# Mutating a nanobody against ribosomal protein L13

The target is ribosomal protein L13 from Clostridium: MSNDVNIILEKIKMSPKVRSGNDLIVVLSSNAVKLSTERFNEAVEYIWECKLVKILKVERRGIYIAKIYVDVTT

The starting binder is a nanobody, numbered sequentially along its chain: QLQLVESGGGLVQAGGSLRLSCTASGSLSKQGWFRQGPGKEREFVASIARKSSLPYYADSVKGRFTISRDNAKNTLYLQMNSLKSEDTAVYYCAAVEENDDDGGETHWGKGTRVTVSS

Predicted complex (target, then binder):
């Protein structure tokens, strides 16, 4: 578990939540954290593979993940 | 100019296997495979980081596809097993040059067609 993963998880917790139907969504852009694009992507890929949060979808710029949509419904 | 050349596409029966190759003309930091099926948007298949060599896969291919790299040949591979008709697509190699600034431009190959017959 790298520091980068914790940075993203904490940012998700602190982010505004948007209601979509019965779901509560956090939308996190890669530029919302002080990580390089490469570090953001490796950390997000780890989070997604390990299911540390429920990622509903991602937006990409080329090969890179640029934005993630996280379900934070309690 | 970075060049990416894919090969290994073809016609295969469902349940079969293919191995795709992508040879690059320069050093890369992040590489991957995308595909575009008939009438669909291009979608992510798999990627691998050069330094960590950690692979990541789309859920639809996990357990069936394996991404790998031969650094001596500067070649990226996609081993595709247990192929299904829904895997029919043009497969594109994608990469970012190693010395680009953070979030560098993605380069694309011309694509190689994979057709899975039932």
């Amino acid at each position: 578990m790298s520091n980068d993963v914790n940075i993203i998880l904490e940012k998700i917790k602190m982010s505004p939540k948007v209601r979509s139907g019965n779901d509560l969504i956090v939308v996190l852009s890669s530029n919302a954290v002080k990580l390089s694009t490469e570090r953001f992507n490796e950390a997000v890929e780890y989070i997604w593979e390990c299911k540390l949060v429920k990622i509903l979808k991602v937006e990409r710029r080329g090969i890179y993940i640029a934005k993630i949509y996280v379900d934070v419904t309690t | 100019q970075l060049q990416l050349v894919e090969s290994g596409g073809g016609l295969v029966q469902a349940g079969g296997s293919l191995r795709l190759s992508c040879t690059a003309s320069g050093s890369l930091s992040k590489q991957g495979w995308f595909r575009q099926g008939p009438g669909k948007e291009r979608e992510f298949v798999a990627s691998i980081a050069r330094k960590s060599s950690l692979p990541y896969y789309a859920d639809s291919v996990k357990g069936r596809f394996t991404i790998s790299r031969d650094n001596a040949k500067n070649t990226l591979y996609l081993q595709m097993n247990s192929l299904k008709s829904e895997d029919t697509a043009v497969y594109y190699c994608a990469a970012v040059e190693e010395n680009d600034d953070d979030g560098g431009e993605t380069h694309w190959g011309k694509g190689t067609r994979v057709t899975v017959s039932s």

All structures and binding outcomes here are predicted, not measured.

## Binder position 30 and the loop around 102

Does changing the binder's K to L at position 30 damage predicted binding?

Result: It does, severely. Binder K30 forms a salt bridge with target E45 and rests against target I63 and Y64. Leucine is hydrophobic but cannot pair charges, which may be why the mutant has no reliable pose. The starting design remains the baseline.

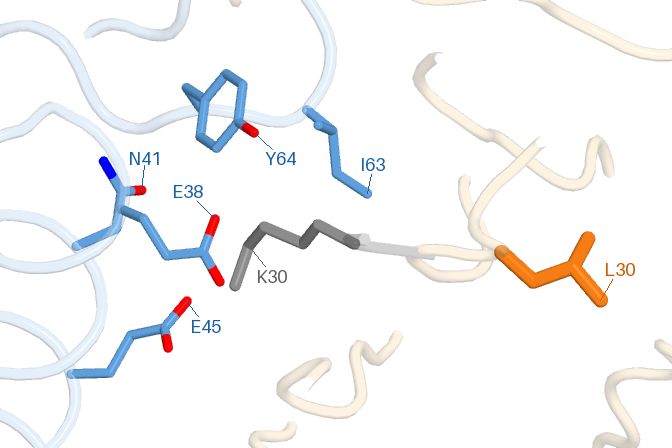
K (gray) to L (orange) at position 30, overlaid on the earlier pose, with target E38, N41, E45, I63 and Y64 in blue. Only one of the repeated predictions is pictured each time, with dashes for its possible hydrogen bonds; a bond that most other predictions lack is treated as absent in the text.

What is the predicted effect on binding of D to T at position 102?

Result: Strongly negative. Binder D102 lies against target S36 and T37, with hydrogen bonds to T37 that include its backbone. With threonine, the binder cannot be placed confidently, suggesting that a hydroxyl cannot replace the carboxylate.

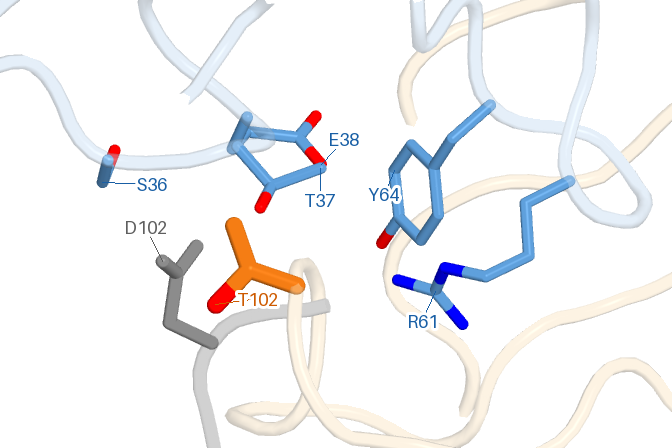
D to T at position 102, overlaid on the earlier pose, with target S36, T37 and E38.

Is G to R at position 104 bad news for binding?

Result: Yes, predicted binding worsens. Binder G104 grazes target Y64, while arginine finds no lasting partner. Binder K51 gains a salt bridge to target E38, but binder D102 trades its usual hold on target S36 and T37 for a hydrogen bond from its own backbone. The loop may need glycine's flexibility.

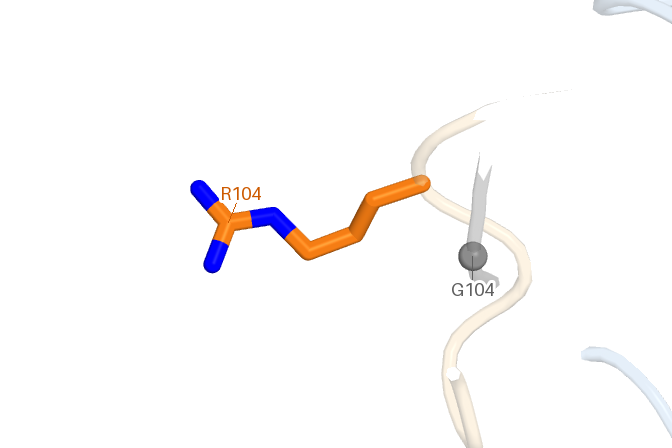
G to R at position 104, with no target residue near enough to draw.

## Along the target's acidic helix

Does L to R at position 54 harm binding?

Result: It doesn't; predicted binding improves, and this mutant becomes the baseline. Binder L54 has no consistent target contact, whereas arginine just reaches target E42. So light a touch explains little, but a positive charge plausibly suits this glutamate-rich helix.

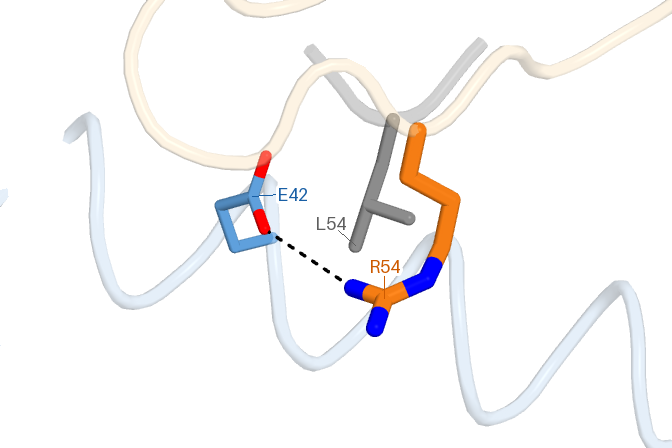
L to R at position 54, with target E42.

On this new baseline, how does K to L at position 30 affect predicted binding?

Result: Very negatively. Without lysine's bridge to target E45 and its packing against I63 and Y64, there is again no trustworthy pose. Binder R54 apparently cannot compensate.

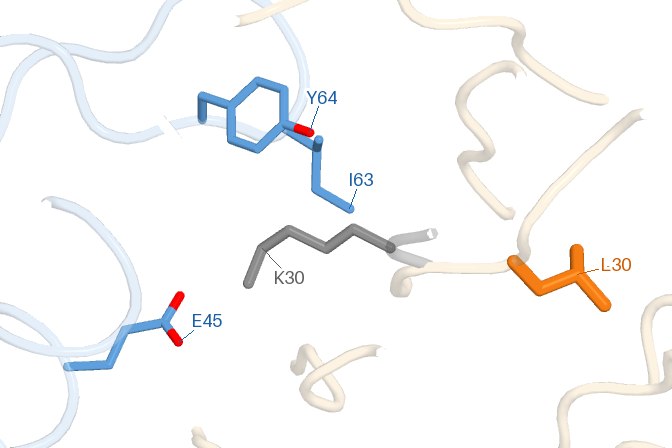
K to L at position 30, overlaid on the earlier pose, with target E45, I63 and Y64.

Is S to D at position 52 bad news for predicted binding?

Result: No, neither good nor bad. Binder S52 hydrogen-bonds to target E42, while aspartate makes no steady contact, so that bond looks dispensable. The baseline keeps serine.

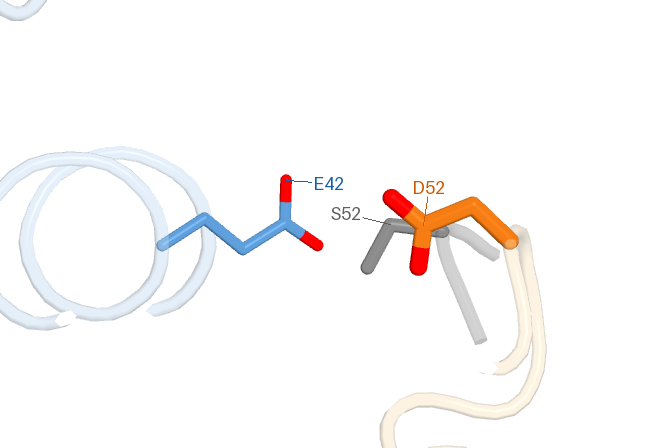
S to D at position 52, with target E42.

Does K to A at position 30 weaken binding?

Result: It does; predicted binding suffers greatly. Alanine removes both the charge that pairs with target E45 and the long chain that lies on target I63 and Y64. No convincing complex emerges.

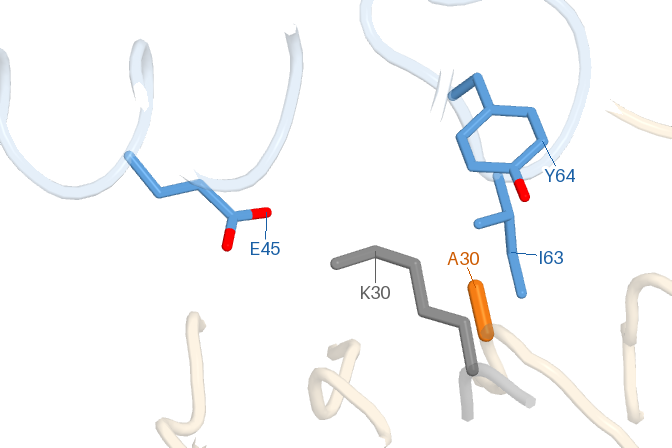
K to A at position 30, with target E45, I63 and Y64.

What is the predicted effect of S to K at position 29?

Result: Positive. Binder S29 only skims target E38 and Y64, but lysine packs against E38 and forms a salt bridge with it. Binder G103 also gains a backbone hydrogen bond to target E38. These gains seem to outweigh the like charge of binder D102, now close to that glutamate. K29 joins R54 in the baseline.

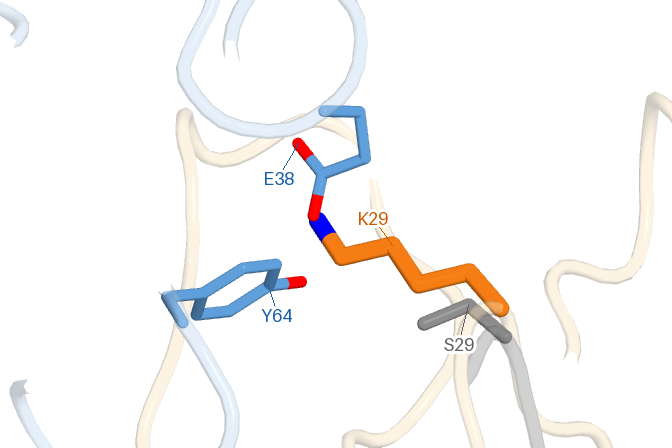
S to K at position 29, with target E38 and Y64.

## Around target I63

Is A to I at position 94 bad news for predicted binding?

Result: Yes, very bad. Binder A94 lightly touches target I63. Isoleucine might seem a natural hydrophobic partner, yet the mutant has no dependable pose, perhaps because a branched side chain does not fit.

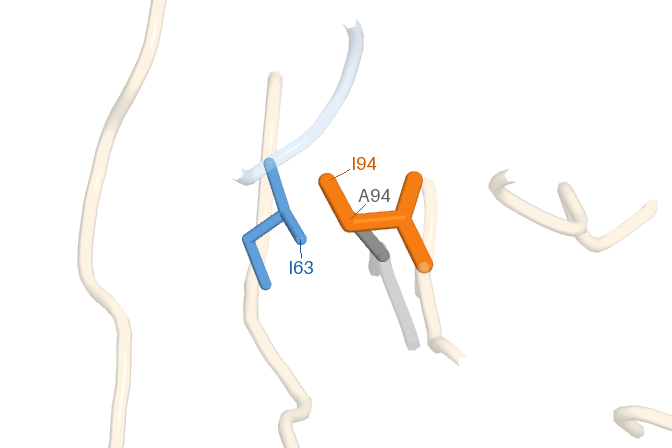
A to I at position 94, with target I63.

Does G to Y at position 32 damage binding?

Result: It does; predicted binding falls sharply. Binder G32 is just within reach of target I63, and with tyrosine the docking becomes uncertain. The ring may take up space that the target needs.

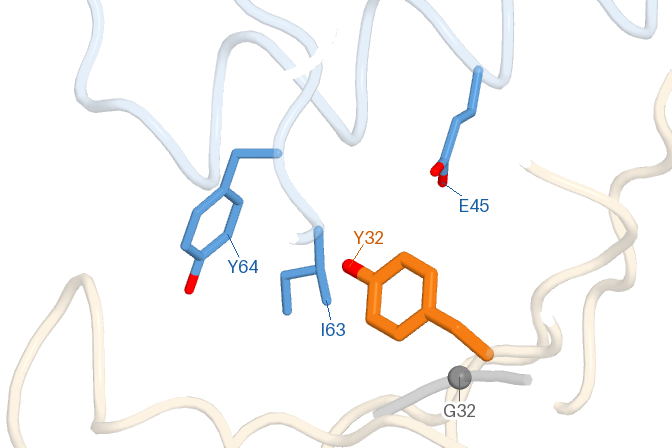
G to Y at position 32, with target E45, I63 and Y64.

## From target S36 to W48

What does A to H at position 49 do to predicted binding?

Result: Very little. Binder A49 brushes target E42, while histidine packs against it and adds a hydrogen bond. The added contacts bring no clear benefit, and the baseline keeps alanine.

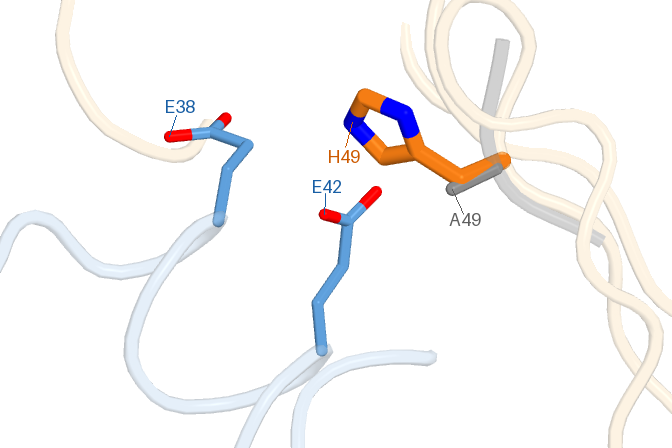
A to H at position 49, with target E38 and E42.

Is D to S at position 102 bad news for binding?

Result: Yes, predicted binding declines. Serine removes the like charge near target E38, but gives up aspartate's contacts with target S36 and T37. Binder G103 also loses its backbone bond to E38. As with threonine, a hydroxyl seems unable to anchor this loop.

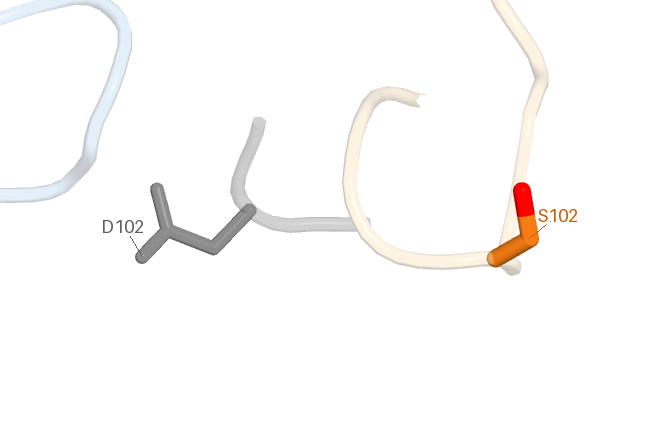
D to S at position 102, with the old binder overlaid on the new pose and no target residue near enough to draw.

Does Y to F at position 56 hurt binding?

Result: It doesn't; predicted binding improves, and F56 enters the baseline. Both rings pack against target E45 and W48, and binder S47 loses a hydrogen bond to E45. The contacts do not explain the gain, though the site may prefer a less polar ring.

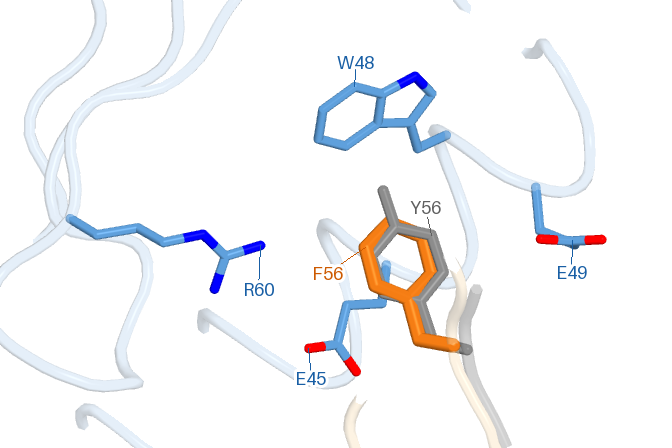
Y to F at position 56, with target E45, W48, E49 and R60.

What is the predicted effect of K to R at position 30?

Result: Neutral. Arginine preserves the bridge to target E45 and the packing on I63 and Y64, and adds a bridge to target E38. Meanwhile, binder K29 loses its hold on E38, and binder R54 loses a hydrogen bond that it makes in the baseline to the backbone of target E42. Gains and losses may cancel, and K30 stays.

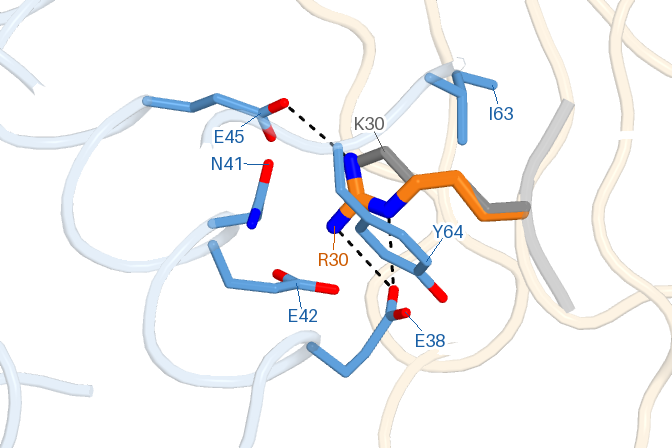
K to R at position 30, with target E38, E42, E45, I63 and Y64.

Does S to F at position 52 spell trouble for binding?

Result: No, predicted binding is about the same. Serine's hydrogen bond to target E42 gives way to packing against target M1 and E42, and binder K30 gains a salt bridge to E42. The position appears tolerant, and the baseline is unchanged.

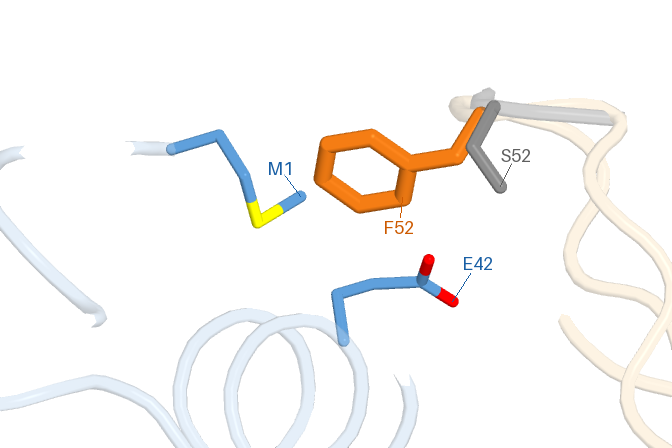
S to F at position 52, with target M1 and E42.

## Binder position 32

Does G to F at position 32 impair predicted binding?

Result: It does, greatly. Phenylalanine packs against target I63, which glycine hardly reaches, and binder V96 and T106 also gain packing there. However, binder K30 leaves target I63 and Y64 while gaining a bridge to E42, and binder S52 loses its bond to E42. The ring seems to crowd K30 out of place.

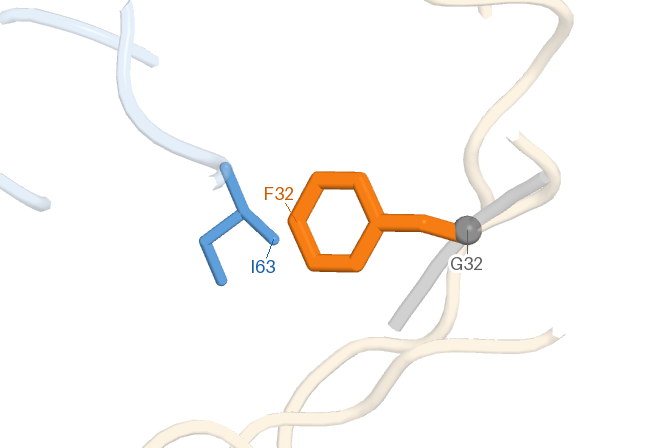
G to F at position 32, with target I63.

What is the predicted effect of G to D at position 32?

Result: Negative. Aspartate presses more closely on target I63 than glycine does, but brings a negative charge near target E45. Binder A94 and T106 gain packing on I63, and binder S47 regains its bond to E45. Against that, target E42 loses its hydrogen bond with binder S52 and the salt bridge it has with R54 in the baseline. Crowding and repulsion may both contribute.

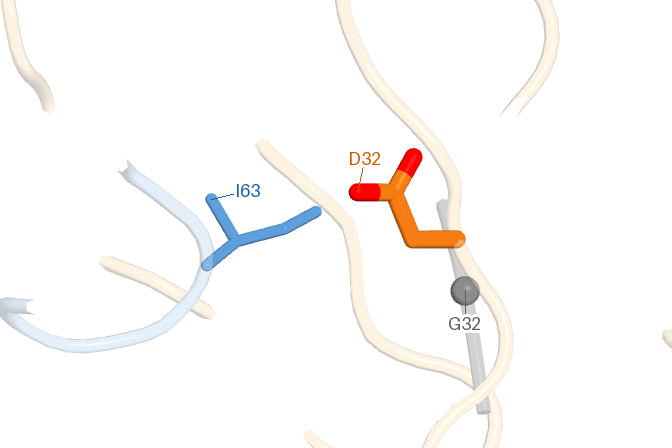
G to D at position 32, with target I63.

Is G to L at position 32 bad news for binding?

Result: Yes, predicted binding is far worse. Glycine's faint contact with target I63 gives way to a complex that cannot be modelled with confidence. Aromatic, acidic and aliphatic replacements all fare worse, which points to a lack of room.

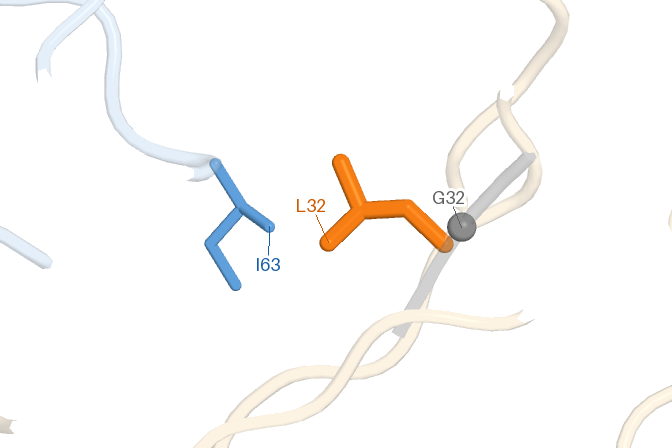
G to L at position 32, with target I63.

## What this target wants from a binder

The best design combines S to K at position 29, L to R at position 54 and Y to F at position 56. It is predicted to bind far better than the start, with a confidently modelled interface.

Its sequence is: QLQLVESGGGLVQAGGSLRLSCTASGSLKKQGWFRQGPGKEREFVASIARKSSRPFYADSVKGRFTISRDNAKNTLYLQMNSLKSEDTAVYYCAAVEENDDDGGETHWGKGTRVTVSS

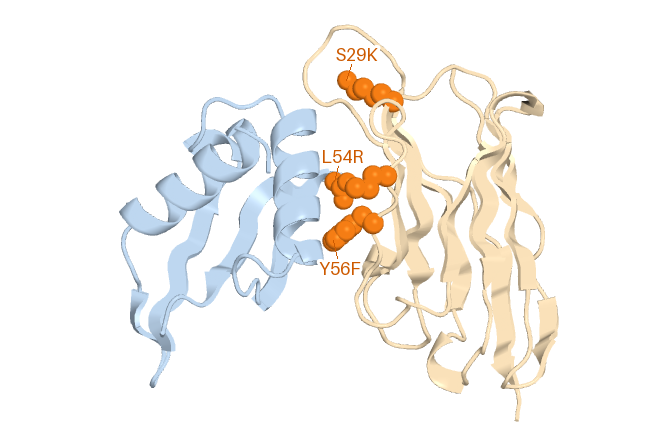
The whole complex, with the target pale blue, the binder pale orange and the side chains that differ from the start as orange spheres.

The predictions favor long, positive side chains facing the target's acidic helix. Binder K29, R54, K30 and K62 pair with target E38, E42, E45 and E49, respectively. Position 30 also lies across target I63 and Y64, and accepts lysine or arginine but not leucine or alanine. Against target E45 and W48, phenylalanine is preferred to tyrosine at binder position 56.

At target S36 and T37, the predictions favor aspartate at binder position 102, with glycine kept at 104. Binder F34, F44, V96, T106 and W108 cover the target stretch from R60 to Y64, although no mutant tests them. The substitutions tried at binder positions 49 and 52 make little difference.

The changes to avoid are removing the charge at binder position 30 or 102 and adding bulk at G32 or A94, opposite target I63. There, small residues give better predicted binding, even where a larger one makes more contact.